# Fitting a helical minibinder to a bacterial cofactor biosynthesis protein

How can a binder cover greasy side chains while satisfying the charged and polar groups around them? That is the problem at this site on a bacterial dinitrogenase iron-molybdenum cofactor biosynthesis domain-containing protein, where helices present isoleucines and alanines among lysine, aspartate, glutamine and threonine.

Target sequence: MKIAITATGPNLDSPIDPRFGRAAYIIIVDPESMIFEAVDNSTNVNSFKGAGIQAATMVHDKGAEVLMTGYCGPKAFQIIETAGIKVVSDTTGTVANAVEKFNKGNLQYTSAANAEAHW

Starting 90-residue binder: SEEEEEEIRSHAQALFRMFRKPKSKLSPRQRLMLILTTMAEMAGGLDDEELREFLSGYSEKELEEILSNETAFDKFIDKFMELEEEAAAQ

Modelled complex:
């Protein structure tokens, strides 16, 4: 099972990037083994339009079942939810903190977008 | 421009890939509406009412075929792009 976590850097001790579509990195991690891949999302950071679509597509294609991020625009959220991916919003701390929170199993999955649709 | 059109087509293909399997309770019409509204936000021409009217020309069976057949999907996107180009010219 894999989860996706938005981050400002490529490591497990990197801070959470609160932006979904324009996050610097997306960390794809198996929370049981802690094997991870850091995906450089830099092409989306300065994208005019479609950053949320591109990030959602990548998260789906990497096989993530859960996305942990700070905030997510309504279109990106709708796409992610339609693809069957659950979202945890308002994630803070480091990537490692987010994985620990996931492994404890006390997650509140987001049922609505929590950011404006300007992405 | 041709670069913008190619980018929009690339995103449409990605959404087709993500939405072809029924992982959600959305109907084929709802899934295609989501794809179209997403593409229209990138293209900037058509509003939701115009997109619903475009989709109203298809039966549920036709929409199921569009979501299950890449060639049918590509033809569907060709028609959408033609309509967006006409709207942008106004």
């Amino acid at each position: 099972m894999k989860i996706a976590i938005t981050a400002t850097g490529p490591n497990l001790d990197s801070p959470i990037d609160p932006r979904f579509g324009r996050a610097a990195y997306i960390i794809i991690v198996d929370p049981e083994s802690m094997i991870f891949e850091a995906v450089d999302n830099s092409t989306n950071v300065n994208s005019f339009k479609g950053a949320g679509i591109q990030a959602a597509t990548m998260v789906h294609d990497k096989g993530a079942e859960v996305l942990m991020t700070g905030y997510c625009g309504p279109k990106a959220f709708q796409i992610i939810e339609t693809a069957g991916i659950k979202v945890v919003s308002d994630t803070t701390g480091t990537v490692a903190n987010a994985v620990e929170k996931f492994n404890k199993g006390n997650l509140q999955y987001t049922s609505a977008a929590n950011a404006e649709a300007h992405w | 421009s041709e670069e913008e059109e190619e980018e929009i087509r690339s995103h449409a293909q990605a959404l087709f890939r993500m939405f072809r399997k029924p992982k959600s309770k959305l109907s084929p019409r709802q899934r295609l509406m989501l794809i179209l509204t997403t593409m229209a936000e990138m293209a900037g021409g058509l509003d939701d009412e115009e997109l619903r009217e475009f989709l109203s020309g298809y039966s549920e069976k036709e929409l199921e075929e569009i979501l299950s057949n890449e060639t049918a999907f590509d033809k569907f996107i060709d028609k959408f792009m033609e309509l967006e180009e006409e709207a942008a010219a106004q």

All structures and binding effects described here are computed, not measured. Each step modifies the working design, the best so far, and is compared with it. Residues belong to the binder unless marked as the target's.

## Step 1: E7D/A14K/R17L

Problem: What does E7D/A14K/R17L do in helix 1?

Solution: The variant is predicted to bind worse. D7 still grazes target Q54 and K14 still meets target T57, but leucine cannot keep R17's salt bridge to target D61. E41's bridge to target K75 also disappears. Lost charge pairing may contribute, though no change is isolated.

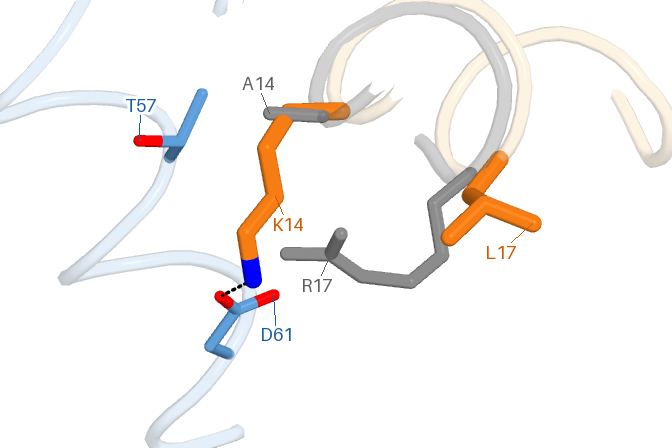
A14K and R17L near target T57 and D61, with old side chains gray, new ones orange and target residues blue. These views use one predicted model apiece and draw its polar contacts as dashes; the text counts only contacts that most of the models share.

## Step 2: H11T/A14W/L34H

Problem: How does H11T/A14W/L34H fare across helices 1 and 2?

Solution: It brings a large predicted loss, with no reliable placement on the target. Previously H11 lay against target I53 and Q54, A14 against target T57, and L34 against target Q78 and T82. Shrinking the first, enlarging the second or making the third polar could each spoil the fit.

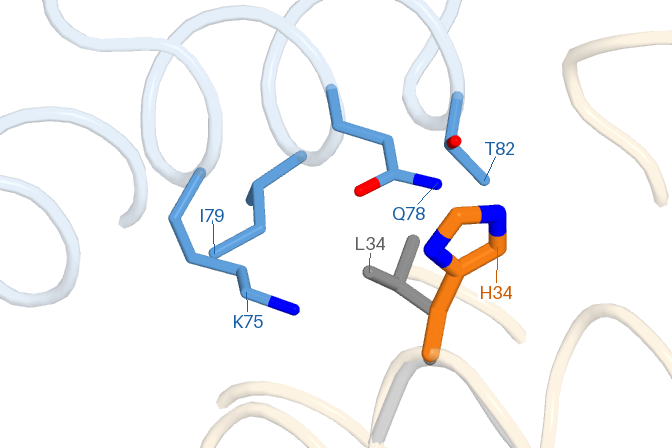
L34H, overlaid on the earlier pose, with target K75, Q78, I79 and T82.

## Step 3: H11F/L34N/E41Y

Problem: What follows from H11F/L34N/E41Y?

Solution: This combination is predicted to bind far worse, and its docking is uncertain. Phenylalanine keeps a ring at position 11, but asparagine replaces L34's hydrocarbon with an amide, and tyrosine removes the charge that paired with target K75. Their separate effects are unknown.

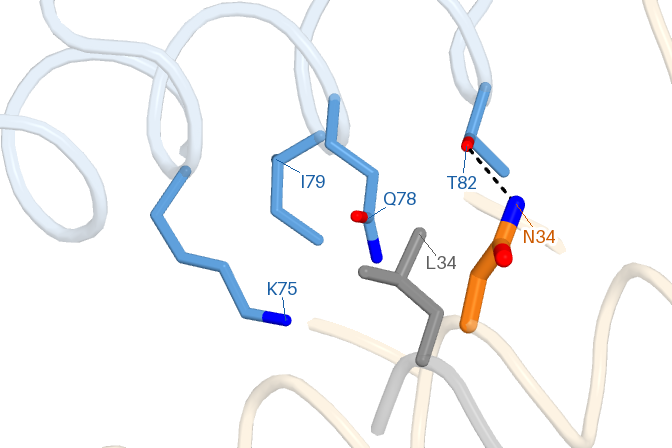
L34N with target K75, Q78, I79 and T82.

## Step 4: E7T/K23T

Problem: Does E7T/K23T, in helix 1 and the following loop, matter?

Solution: It is predicted to be tolerated, without benefit, and is not kept. Position 7 loses its faint contact with target Q54. T23 skims target A83 and G84, where lysine also brushed target T82. Both original side chains appear peripheral.

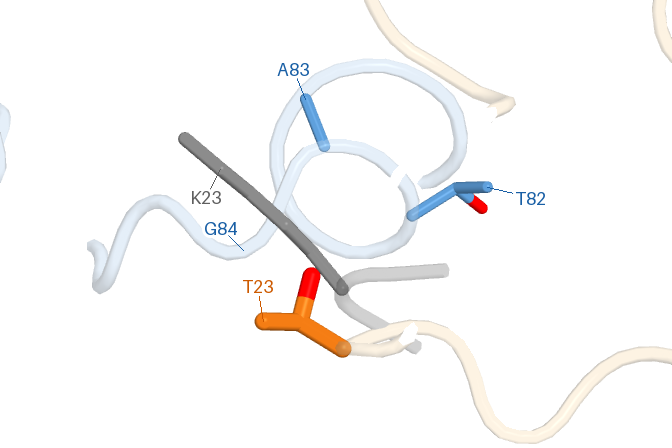
K23T with target T82, A83 and G84.

## Step 5: L15A

Problem: What happens with L15A in helix 1?

Solution: This single change is predicted to be severely damaging, leaving no dependable bound arrangement. L15 rests against target I79. Alanine's methyl group probably falls short of it, opening a gap in the hydrophobic interface.

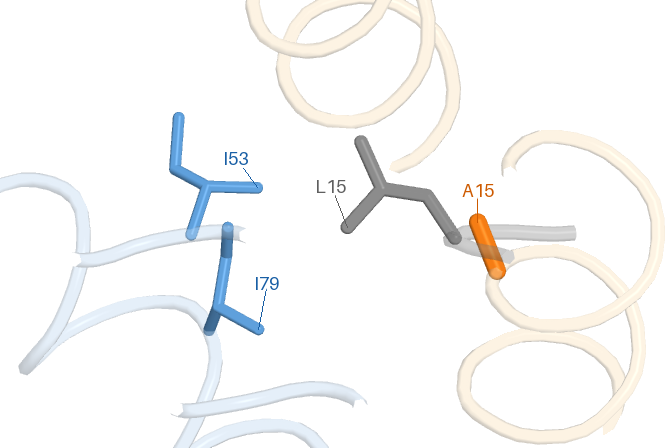
L15A with target I53 and I79.

## Step 6: T38W/E41Y

Problem: How does helix 2 respond to T38W/E41Y?

Solution: The pair greatly underperforms in silico, and the binder's position becomes unclear. Tryptophan may be too bulky for the space where T38 meets target I53, while tyrosine gives up the salt bridge to target K75.

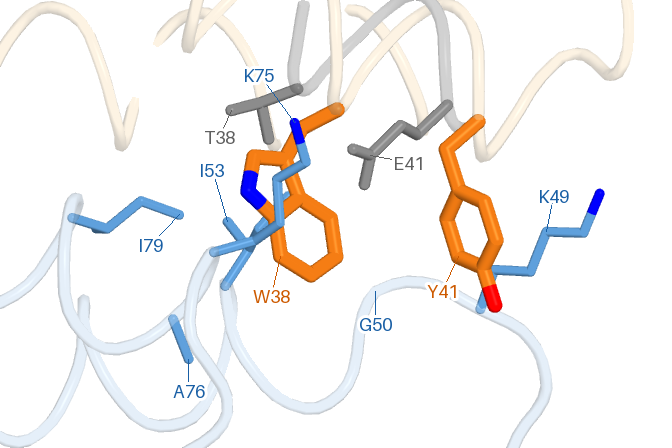
T38W and E41Y with target K49, G50, I53, K75, A76 and I79.

## Step 7: M42L/L67M

Problem: What comes of M42L/L67M, in helices 2 and 4?

Solution: The result is a predicted gain, and it becomes the working design. L42 keeps methionine's contact with target I53 and adds packing and a backbone hydrogen bond with target K49. M18 also reaches target A56. Position 67 has no lasting target contact either way, so leucine's fit is the likelier cause, though it is not tested alone.

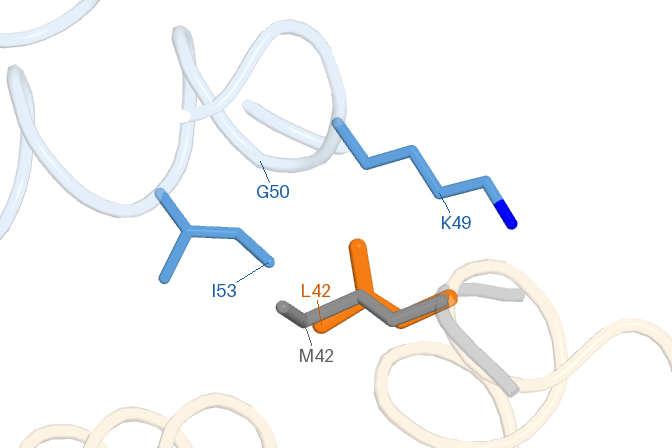
M42L with target K49, G50 and I53.

## Step 8: L15I/M18K/F19N

Problem: What is the effect of L15I/M18K/F19N in helix 1?

Solution: Predicted binding is far worse, with no trustworthy complex. L15 and F19 both cover target I79, and M18 spans target A56, T57, H60 and A83. Adding a charge and an amide to this largely nonpolar patch is probably costly, and isoleucine's different branching may also matter.

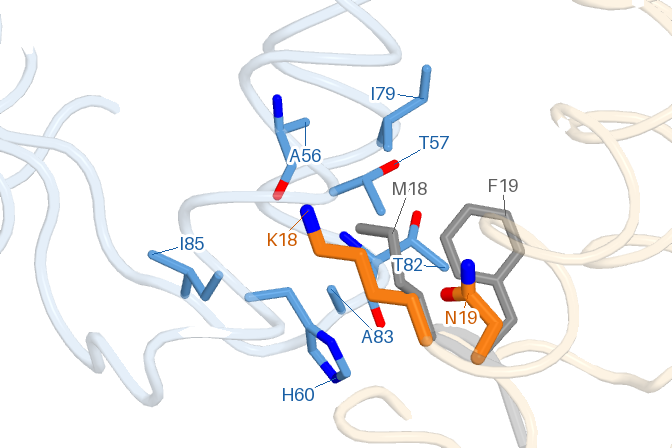
M18K and F19N, overlaid on the earlier pose, with target A56, T57, H60, I79, T82, A83 and I85.

## Step 9: M18Q/L42F

Problem: How does M18Q/L42F compare?

Solution: It shows a large predicted loss and no settled docking. Glutamine is about methionine's length but brings an amide toward target A56 and A83. Phenylalanine may crowd L42's place beside target K49 and I53. Either could be responsible.

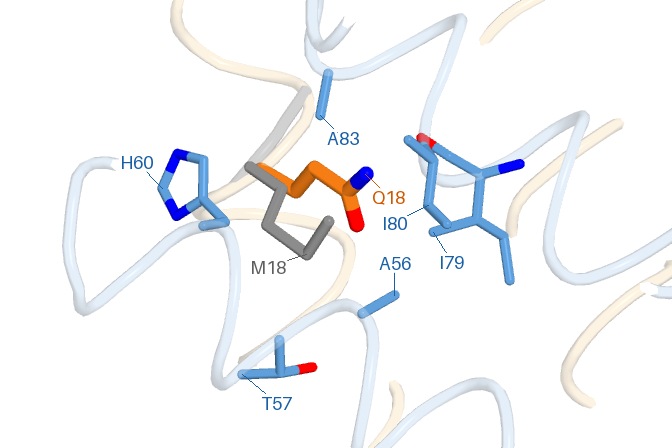
M18Q, overlaid on the earlier pose, with target A56, T57, H60, I79, I80 and A83.

## Step 10: R17M/R31P/T37I

Problem: What does R17M/R31P/T37I do across helices 1 and 2?

Solution: It is predicted to be very damaging, and the complex is poorly defined. The new side chains cannot form R17's salt bridge to target D61 or T37's hydrogen bond to target K75. R31 only brushes target T82, but proline could distort helix 2.

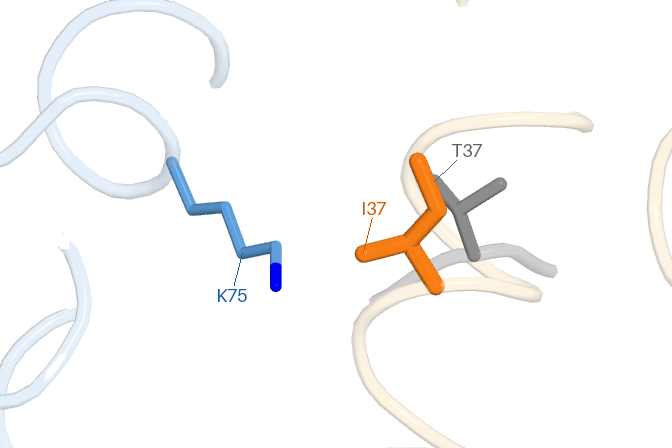
T37I with target K75.

## Step 11: L15M/R17S/E41Y

Problem: Where does L15M/R17S/E41Y leave the design?

Solution: It underperforms in silico. M15 keeps the contact with target I79, but the salt bridges to target D61 and K75 both go. Y41 instead lies against target K49 and makes a backbone hydrogen bond with it, while L42 loses its own. That exchange apparently fails to compensate.

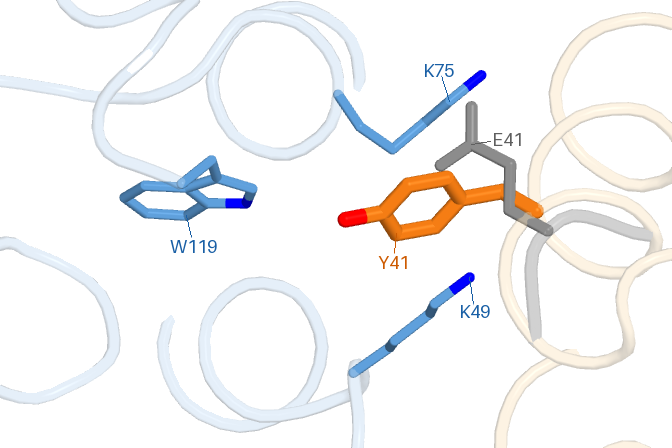
E41Y with target K49, K75 and W119.

## Step 12: M18D/L42I

Problem: What results from M18D/L42I?

Solution: The variant is predicted to bind much worse and cannot be placed reliably. Aspartate is short and charged, probably a poor match for M18's space between target A56, T57, H60 and A83. Isoleucine also reshapes the side chain facing target K49 and I53, so the cause remains unresolved.

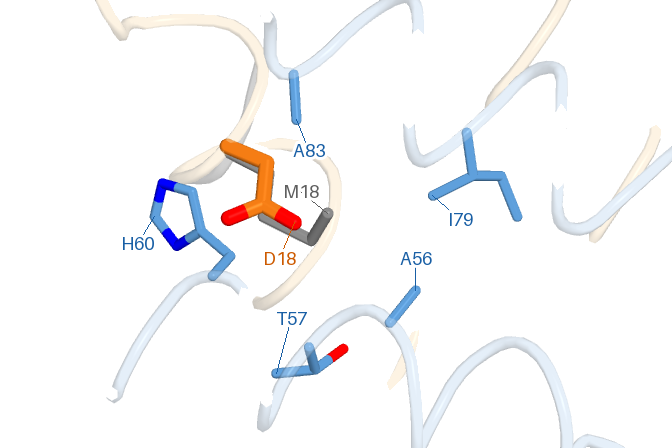
M18D, overlaid on the earlier pose, with target A56, T57, H60, I79 and A83.

## Step 13: M18F

Problem: How does M18F fare alone?

Solution: It gives a large predicted loss, with the binding geometry in doubt. Hydrophobicity is evidently not enough here. Methionine's slim, flexible chain probably fits between target A56, T57, H60 and A83 in a way that a rigid ring cannot.

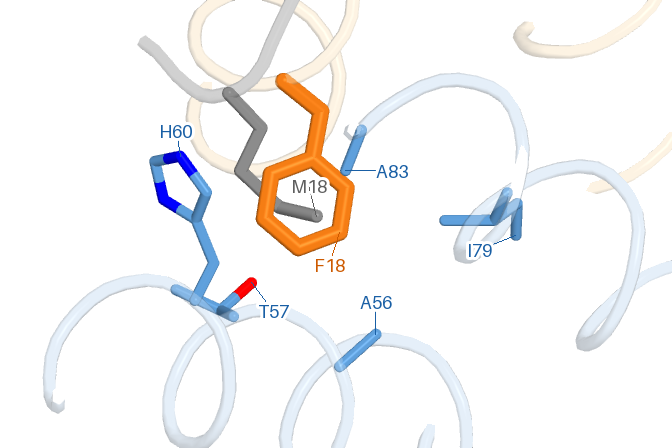
M18F with target A56, T57, H60, I79 and A83.

## Step 14: K23S/L26Q/R52E

Problem: What follows from K23S/L26Q in the loop, joined by R52E in helix 3?

Solution: The trio outperforms the working design in silico and replaces it. The changed residues' contacts do not explain why: position 23 loosens against target G84, position 26 loosens against target T82, and position 52 stays clear. A shift in seating may help, since R31 now rests on target T82 and L34 reaches target I79. The backbone hydrogen bond with target K49 passes from L42 to E41.

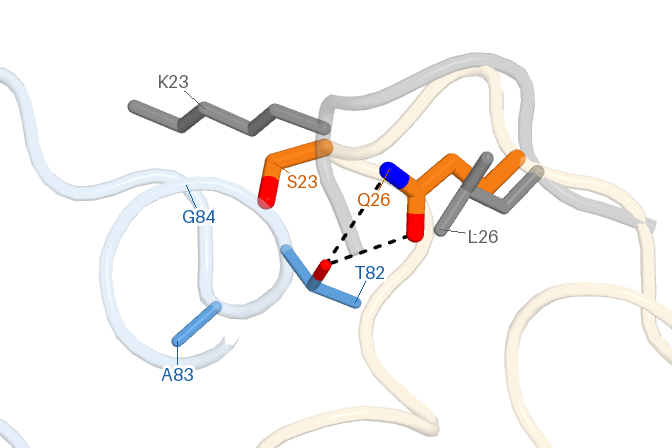
K23S and L26Q with target T82, A83 and G84.

## Step 15: P22S

Problem: What does P22S do in the same loop?

Solution: It is predicted to be advantageous and is carried forward. Proline makes no lasting contact, whereas serine hydrogen-bonds to the backbone of target T82 and G84 and nestles against target A83. S24 also bonds to target T82's backbone, and F19 reaches target A83. Serine can donate hydrogen bonds, unlike proline, which likely suits this end of a target helix and outweighs the lost contacts of R31 with target T82 and L42 with target I53.

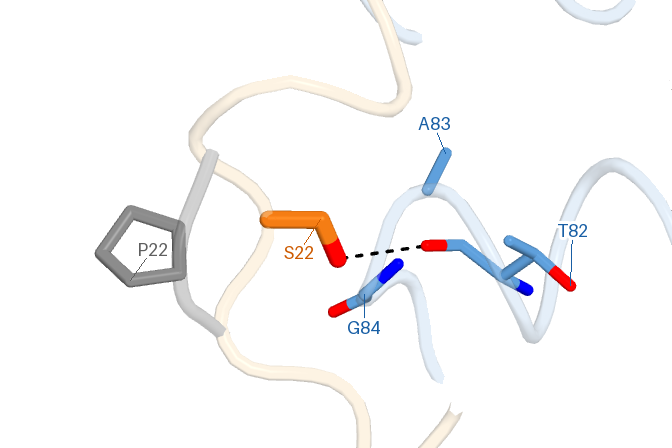
P22S with target T82, A83 and G84.

## Step 16: S10R

Problem: What is the effect of S10R in helix 1?

Solution: Predicted binding is essentially unchanged, so the working design stays. Arginine just reaches target Q54, which serine does not, while R17's salt bridge to target D61 drops out. That bridge may therefore be dispensable.

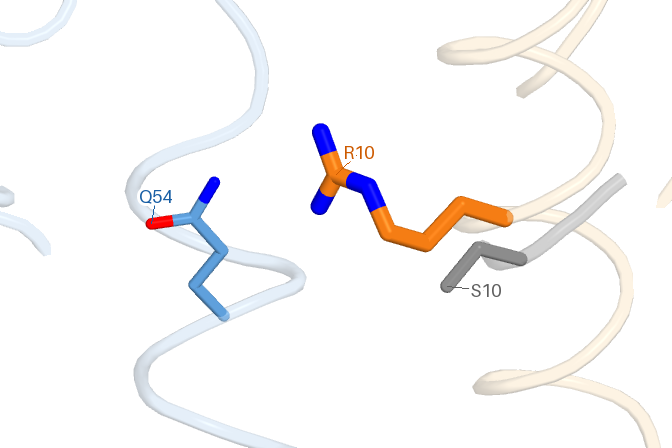
S10R with target Q54.

## Step 17: F19L

Problem: What happens with F19L in helix 1?

Solution: The design is predicted to bind far worse. Leucine keeps target T82 and A83 but loses target I79, and S24's hydrogen bond to target T82 disappears. M18 picks up target I79 and L42 regains target I53, without rescuing the result. The ring's reach seems necessary to span this patch.

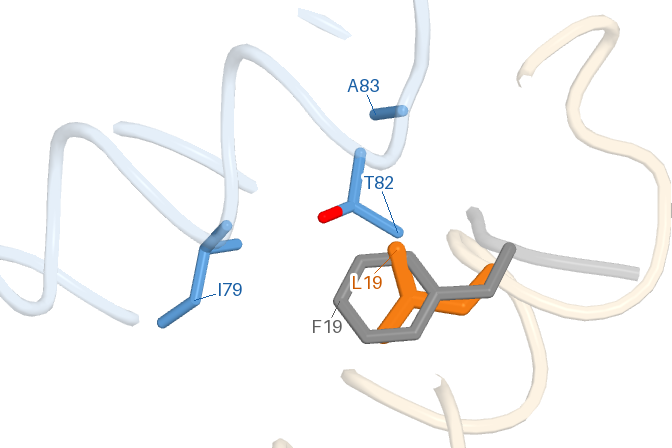
F19L with target I79, T82 and A83.

## Step 18: H11Y

Problem: How does H11Y compare in helix 1?

Solution: It is predicted to be tolerated, with no clear gain, and is not adopted. Tyrosine retains histidine's contacts with target I53 and Q54, adding packing against target G50 and a hydrogen bond to target Q54. Extra contacts do not guarantee a predicted improvement.

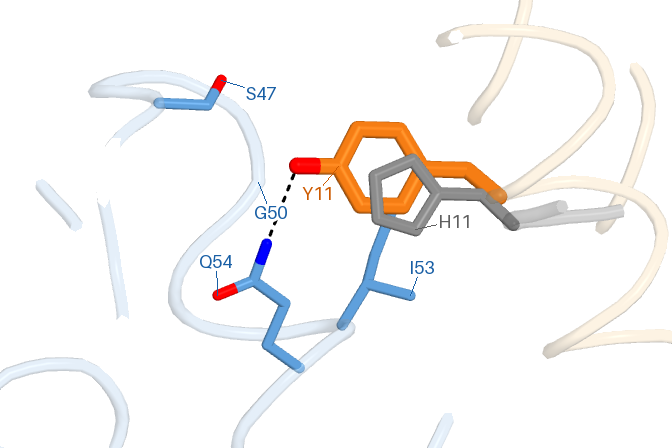
H11Y with target S47, G50, I53 and Q54.

## Step 19: L34A

Problem: What comes of L34A in helix 2?

Solution: The predicted loss is large. Alanine keeps target Q78 but loses target I79 and T82. The R17 salt bridge and the S24 and T37 hydrogen bonds also vanish, despite a new bond from Q26 to target T82 and packing of T37 and E41 against target K75. Leucine's nonpolar bulk probably steadies the surrounding interface.

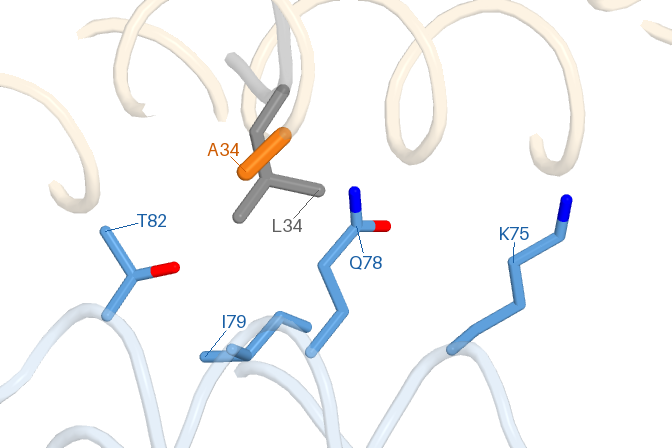
L34A with target K75, Q78, I79 and T82.

## The final design

The best design comes from step 15 and carries P22S/K23S/L26Q/M42L/R52E/L67M. It is predicted to bind far better than the start, with a confidently modelled interface.

Final sequence: SEEEEEEIRSHAQALFRMFRKSSSKQSPRQRLMLILTTMAELAGGLDDEELEEFLSGYSEKELEEIMSNETAFDKFIDKFMELEEEAAAQ

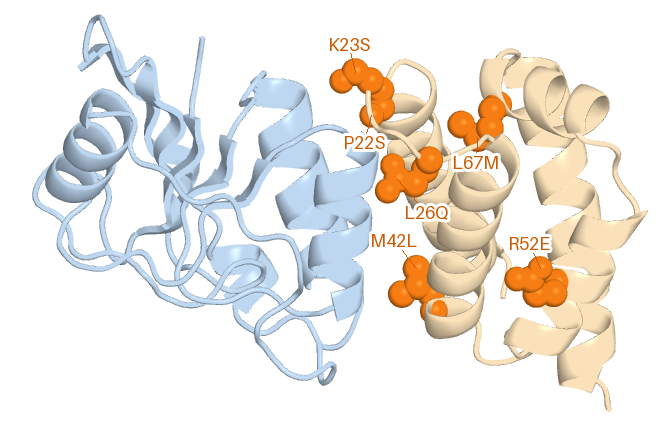
The final complex, with the target pale blue, the binder pale orange and side chains that differ from the start as orange spheres.

## What this target wants

The predictions favor a closely fitted hydrophobic center. L15, F19 and L34 converge on target I79, while flexible M18 lies between target A56, T57, H60 and A83. Single changes argue against shrinking positions 15, 19 or 34, or putting phenylalanine at 18. Combined changes also discourage polar residues at 18, 19 and 34.

Around that center, the predictions favor serine at 22, bonding to the backbone of target T82 and G84 with support from S24. Histidine and tyrosine serve equally at 11, beside target I53 and Q54. Less certain, because they are never varied alone, are leucine at 42 near target K49 and the T37, T38 and E41 cluster around target K75, where added bulk and lost polar partners accompany predicted losses. R17's salt bridge to target D61 appears secondary to keeping the nonpolar fit intact.